Biochemist: The target is a STAS domain-containing protein from Sulfitobacter, possibly just one domain of it. Where does our nanobody sit?

Structural biologist: On a helical surface of hydrophobic side chains bordered by charged ones. All the structures and binding effects we discuss are inferred by computation, not measured.

Biochemist: Here are the sequences, each numbered consecutively, without an antibody scheme.

Target: MTCKIMLSDRLHSGKADDLIRLLAQKSGQDITIDGLKVLSVGARAAEILLRFQRFCLSSGHVFQIEASPDFVDDLRLMGMAEALLGGEQPL

Starting nanobody: EVQLVESGGGVVQPGGSLRLSCVASRINLAYQDMAWYRQTPGNQRDWLATIHMFYKTKYADSVKGRFTVSRDNAKNTVYLQMNSLRPEDTALYYCRDLDLGYWGQGTLVTVSS

Backbone model:
Amino acid sequence: MTCKIMLSDRLHSGKADDLIRLLAQKSGQDITIDGLKVLSVGARAAEILLRFQRFCLSSGHVFQIEASPDFVDDLRLMGMAEALLGGEQPL
Amino acid sequence: EVQLVESGGGVVQPGGSLRLSCVASRINLAYQDMAWYRQTPGNQRDWLATIHMFYKTKYADSVKGRFTVSRDNAKNTVYLQMNSLRPEDTALYYCRDLDLGYWGQGTLVTVSS
């Protein structure tokens, strides 16, 4: 069963601790990030998502992001789209 | 320079409790995996506990159930709650940033009857 985590519309460094706590509460299970309402994402938030992806995969769990076009665009500008959106299942 | 400063050590009787703190400067602990170690004279530093960025904890068997690691990212601080202390827990206690490899200077804990 996949846990869905809803992201806010603006993911920037001033809310990094909130994002870390939200993700930590849901760890230990298969994760889908609902990023369909995201209008912008900063580098710090993208790095947190990447580290959480690694954390999920190392535990044998699925990680995926359902990303809005704006979310995808921001990740591409940072060079992170393939890592976060093209990720493979852990096994 | 990144600094990790431990405090809260002292002298306590067997069965007692202490809470150690590790305060960081010039680094945001929210993004770091942090650990506690201890060292007795003439020996290597022994790993005790780890707390991950996402709050997962691990403990050495020797302290499991007695020690609890925690973090307060708003205060840039990691804690080690030590309960049911024994004479063999007497050591210099260090915190460590596992991502960057920095060590604190240590805080002394003495458990004696």

What does A30T do?

Structural biologist: It is neither a better nor a poorer predicted binder. The binder's Ala30, in CDR1, grazes target Ile20, and threonine only brushes Ile20 and Asp17. Binder Tyr55 gains a hydrogen bond to Asp17, but the starting design remains the current lead.

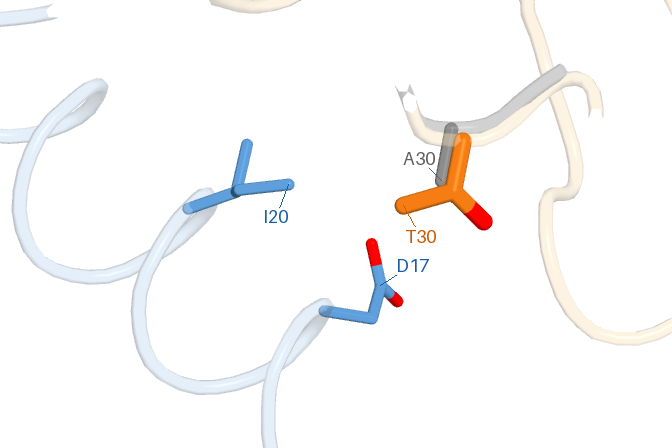
A30T near target Asp17 and Ile20, with the old side chain gray, the new one orange and target residues blue. Dashes in these pictures mark polar contacts in a single prediction; the description keeps to bonds found in a majority of the models.

Biochemist: And next door, Y31H?

Structural biologist: That is a poorer predicted binder. Tyr31 hydrogen-bonds to target Arg44, lies against it and Ile48, and makes a backbone hydrogen bond to Arg51. The histidine variant cannot be placed reliably; perhaps its smaller, polar ring covers this patch less well.

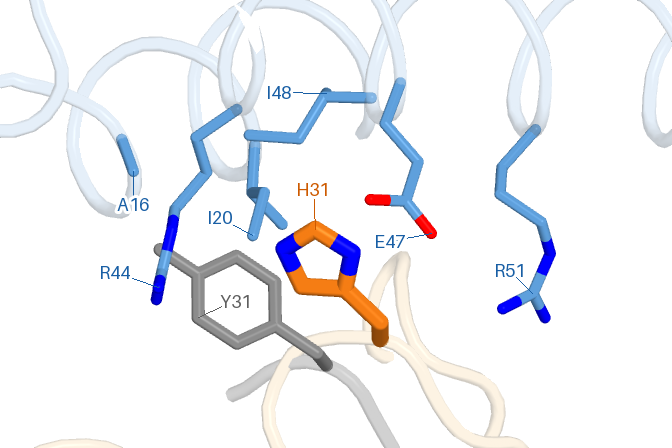
Y31H with target Arg44, Glu47, Ile48 and Arg51.

Biochemist: What about F54Y, in CDR2?

Structural biologist: The variant is a far poorer predicted binder. The binder's Phe54 nestles among target Ile20, Leu23, Ala24, Ile48, Arg51, Phe52 and Phe55. Tyrosine leaves the pose uncertain, plausibly because a hydroxyl is costly to bury in such an oily pocket.

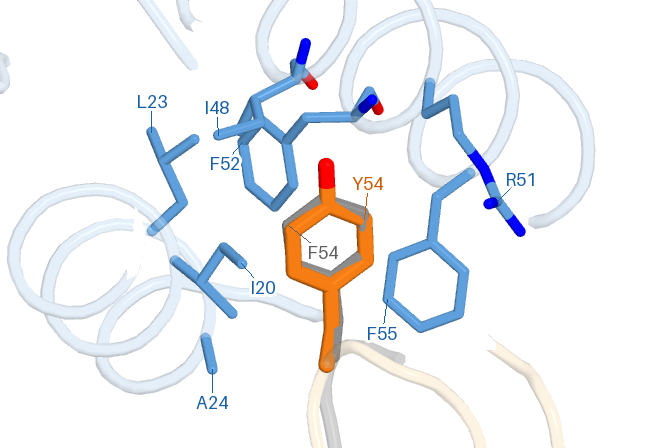
F54Y laid onto the earlier pose, with target Ile20, Leu23, Ile48, Phe52 and Phe55.

Biochemist: How does Y55W fare?

Structural biologist: It is a poorer predicted binder. The binder's Tyr55 rests against target Ala24. Tryptophan may be an awkward fit, but there is no dependable pose to show that.

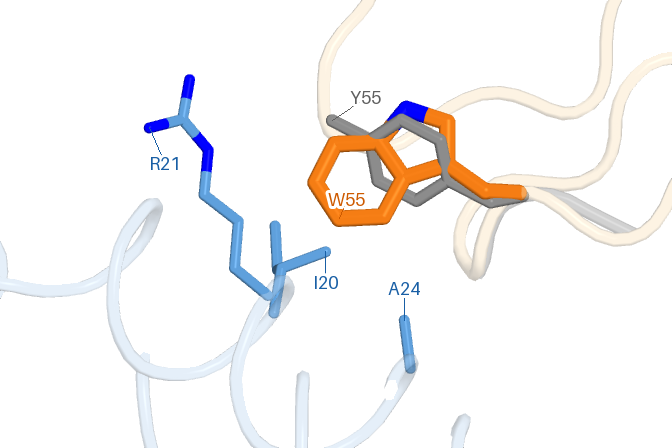
Y55W with target Ile20, Arg21 and Ala24.

Biochemist: And M53Y?

Structural biologist: This too is a poorer predicted binder, with an unsettled position on the target. Met53, in CDR2, touches target Ile20, Ile48 and Arg51, where a rigid ring may be harder to accommodate than a flexible chain.

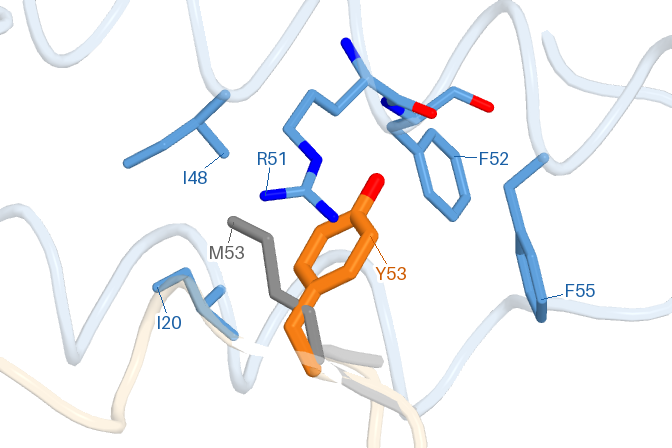
M53Y laid onto the earlier pose, with target Ile20, Ile48 and Arg51.

Biochemist: M53I, then?

Structural biologist: Predicted binding is essentially unchanged, so methionine stays. Isoleucine keeps target Ile20 and Arg51 but loses Ile48, suggesting some latitude for aliphatic side chains.

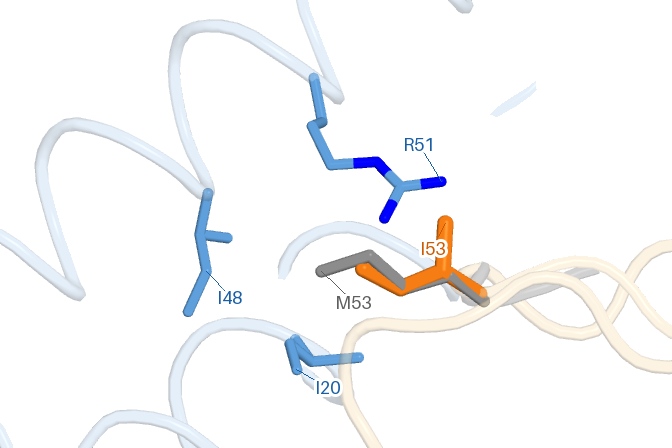
M53I with target Ile20, Ile48 and Arg51.

Biochemist: What happens with Y55G?

Structural biologist: We get a poorer predicted binder with no clear placement. Glycine removes the ring that meets target Ala24 and may also loosen the loop.

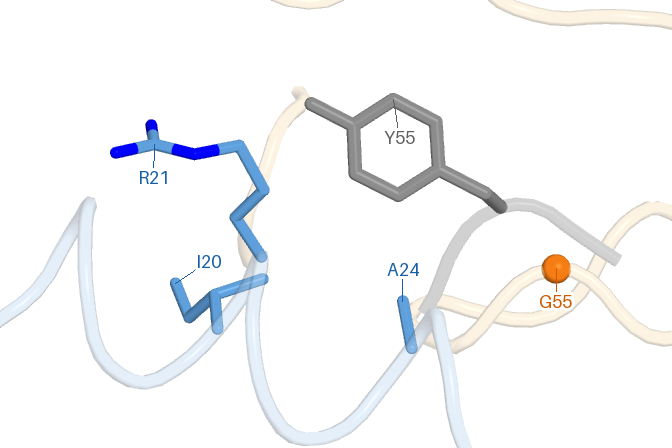
Y55G with target Ile20, Arg21 and Ala24.

Biochemist: And F54L?

Structural biologist: That is a much poorer predicted binder, and its pose is unreliable. Leucine is hydrophobic but smaller and not flat, so it probably cannot fill the pocket beside target Phe52 and Phe55 as phenylalanine does.

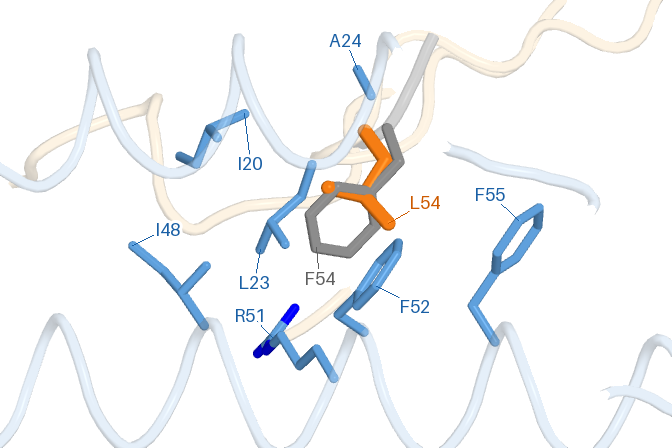
F54L with target Ile20, Leu23, Ile48, Phe52 and Phe55.

Biochemist: How about Y55M?

Structural biologist: It is a poorer predicted binder, again without a trustworthy pose. Tyrosine's contact with target Ala24 hardly explains why tryptophan, glycine and methionine all fall short; its particular shape or hydroxyl may matter.

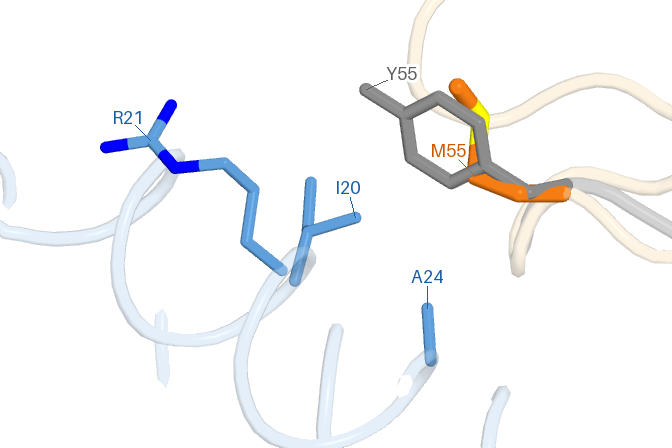
Y55M with target Ile20, Arg21 and Ala24.

Biochemist: What does F54R give?

Structural biologist: A far poorer predicted binder that cannot be positioned with confidence. In phenylalanine's place, arginine would bring a positive charge into a hydrophobic pocket beside target Arg51, which is presumably unfavorable.

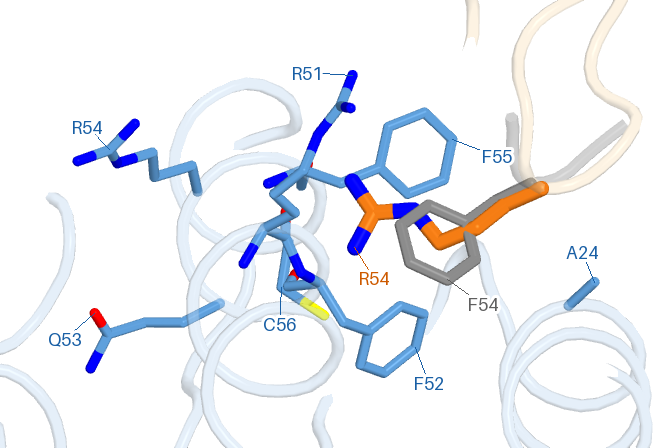
F54R laid onto the earlier pose, with target Ala24, Arg51, Phe52 and Phe55.

Biochemist: And N28E, in CDR1?

Structural biologist: This is a better predicted binder and becomes the current lead. Asn28 has no consistent target contact, whereas glutamate, longer and negatively charged, forms a salt bridge with target Arg44. Binder Tyr55 and Asn73 also gain a hydrogen bond and a contact, respectively, with target Asp17. The charge pairing is the likeliest explanation.

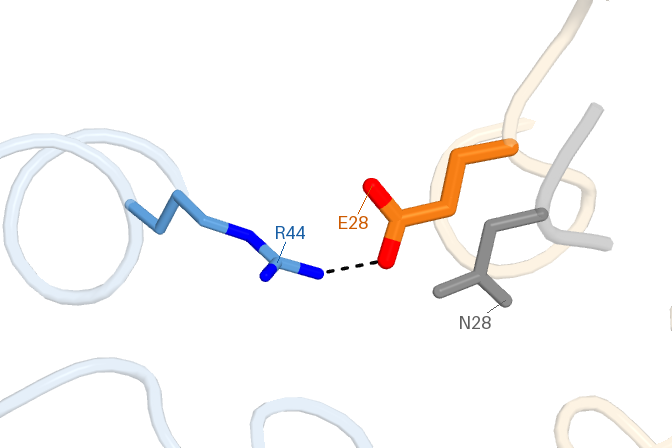
N28E with target Arg44.

Biochemist: What about A30I+Y31L+K56H?

Structural biologist: Together they make a better predicted binder, now the current lead. Where alanine skims target Ile20, Ile30 lies against Ala16, Asp17 and Ile20. Tyr31 by this stage touches target Glu47, Ile48 and Arg51; Leu31 trades Ile48 for Arg44 and keeps the backbone hydrogen bond to Arg51. In CDR2, His56 retains lysine's contact with target Phe55 and adds a hydrogen bond to Ser27. Broader hydrophobic contact or that bond could help, but no change is isolated.

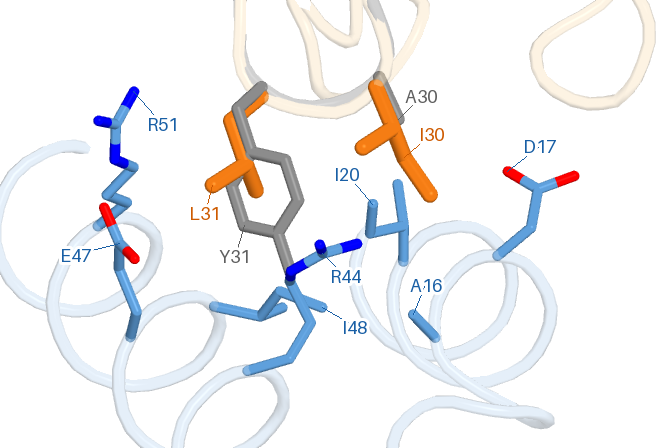
A30I+Y31L with target Ala16, Asp17, Ile20, Arg44, Glu47, Ile48 and Arg51.

Biochemist: And F54Y+Y55I+H56N?

Structural biologist: The combination is a far poorer predicted binder, with no credible pose. It puts a hydroxyl in the pocket, removes Tyr55's hydrogen bonds to target Asp17 and Arg21, and replaces the histidine meeting Ser27. F54Y is suspect given its earlier result, though all three may contribute.

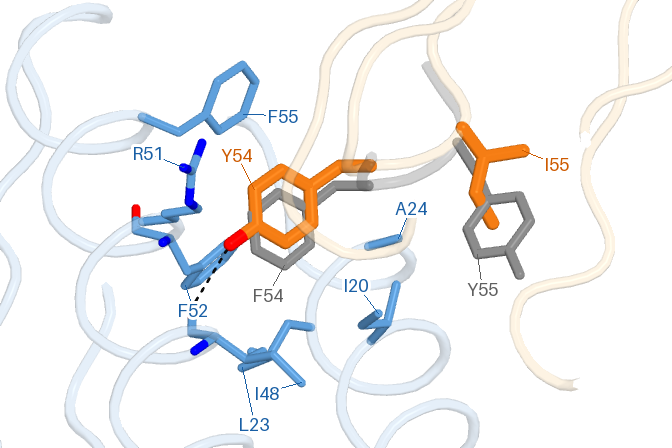
F54Y+Y55I with target Ile20, Leu23, Ala24, Phe52 and Phe55.

Biochemist: How does F54I do?

Structural biologist: It is a much poorer predicted binder. Isoleucine keeps target Phe52 and Phe55 but loses Ile20, Leu23, Ile48 and Arg51, apparently underfilling the pocket. Binder His52 also leaves target Phe55. New links, from binder Leu31 to Ile48 and binder Asp33's fellow acid Asp99 to Arg51, do not compensate.

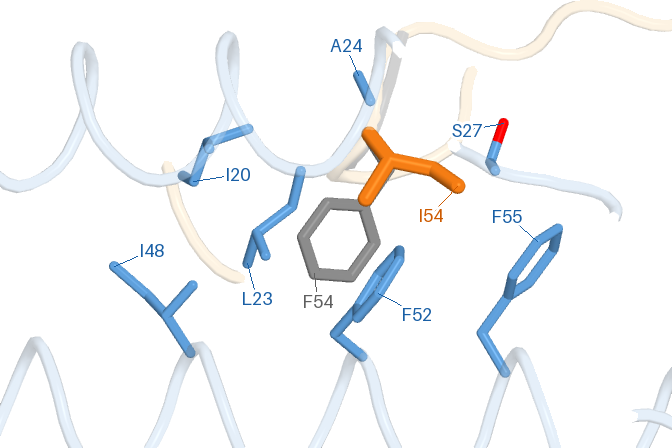
F54I with target Ile20, Leu23, Ile48, Phe52 and Phe55.

Biochemist: And F54Y alone, on the current lead?

Structural biologist: Here too it is a far poorer predicted binder. Tyrosine keeps most of the pocket contacts, loses target Phe55, and hydrogen-bonds to the backbone of target Ile48 and Phe52. Those bonds seemingly fail to repay the cost of burying a hydroxyl.

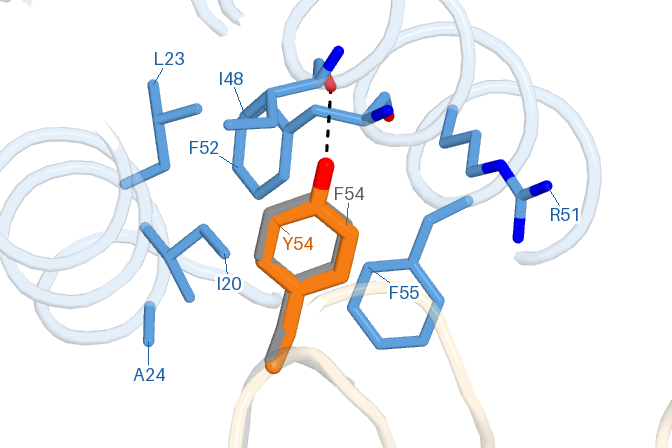
F54Y with target Ile20, Leu23, Ile48, Arg51, Phe52 and Phe55.

Biochemist: What of L31V+Q32L+Y55R?

Structural biologist: That variant is a much poorer predicted binder. The shorter Val31 loses target Arg44 while keeping Glu47 and Arg51, and Leu32 gives up glutamine's faint touch on Arg51. Arg55 forms a salt bridge with target Asp17, but loses tyrosine's Ile20 contact and sits close to the like-charged Arg21. Binder Asp99 pairs with Arg51. Repulsion and lost packing may outweigh the salt bridges, though the changes cannot be separated.

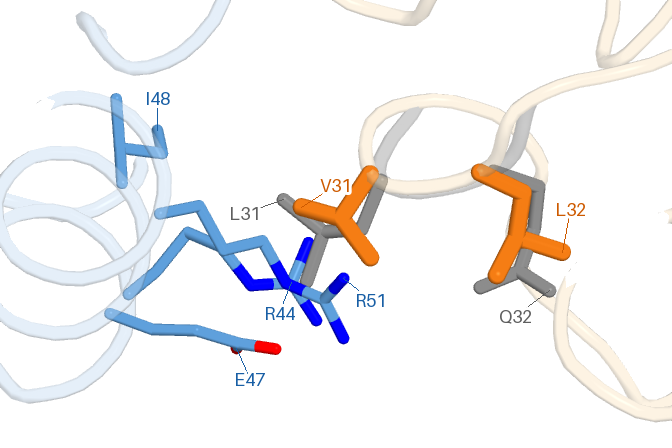
L31V+Q32L with target Arg44, Glu47, Ile48 and Arg51.

Biochemist: And I30T+F54V+Y55H?

Structural biologist: It is a far poorer predicted binder whose placement is doubtful. It replaces the isoleucine covering target Ala16 and Ile20, the pocket-filling ring, and the tyrosine bonded to Asp17 and Arg21. Valine's small size could suffice to explain this, but it is not tested alone.

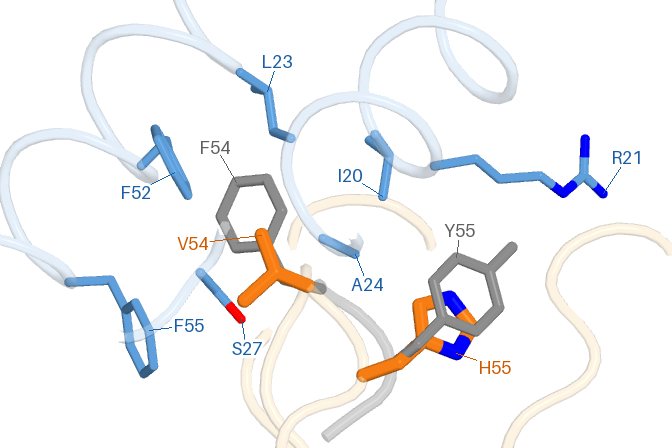
F54V+Y55H with target Ile20, Arg21, Leu23, Phe52 and Phe55.

Biochemist: What does H52N do?

Structural biologist: It is a better predicted binder and takes over as the current lead. The binder's His52, in CDR2, leans on target Phe55, which asparagine only grazes. Elsewhere, binder Asp33 gains a salt bridge with target Arg51, and Leu31 and Met53 reach Ile48. Leu31 loses its packing against Arg51, and the Tyr55 and His56 hydrogen bonds to target Asp17 and Ser27 disappear. The smaller residue may let the loops resettle, but the contacts do not clearly explain the gain.

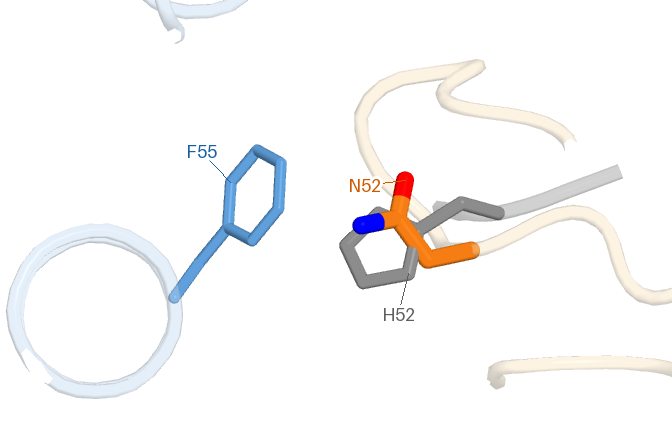
H52N with target Phe55.

Biochemist: Which design is best overall?

Structural biologist: That one, carrying N28E+A30I+Y31L+H52N+K56H. It is a far better predicted binder than the start, with moderate confidence in its modelled interface.

Final nanobody: EVQLVESGGGVVQPGGSLRLSCVASRIELILQDMAWYRQTPGNQRDWLATINMFYHTKYADSVKGRFTVSRDNAKNTVYLQMNSLRPEDTALYYCRDLDLGYWGQGTLVTVSS

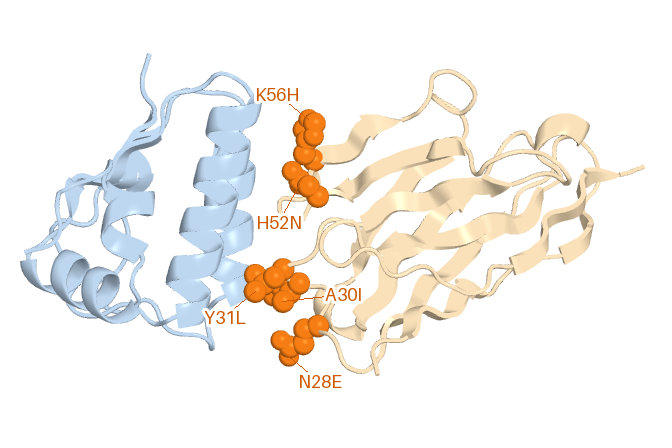
The final complex, with the target pale blue, the binder pale orange and side chains that differ from the start as orange spheres.

Biochemist: So what does this target want?

Structural biologist: The predictions favor, above all, phenylalanine at binder position 54, filling the pocket between target Ile20, Leu23, Ile48, Phe52 and Phe55. Around it they favor methionine or isoleucine at 53, tyrosine at 55 beside target Arg21, and asparagine over histidine at 52. Ile30, Leu31 and His56 are supported as a set, with position 31 keeping its backbone hydrogen bond to target Arg51.

At the rim, they favor acidic partners for the target's arginines: Glu28 for Arg44, and, in the final model, Asp33 and CDR3's Asp99 for Arg51, although those aspartates are never varied. They disfavor aliphatic, hydroxyl-bearing or charged replacements at 54, tyrosine at 53, histidine at 31, and every replacement tried for Tyr55.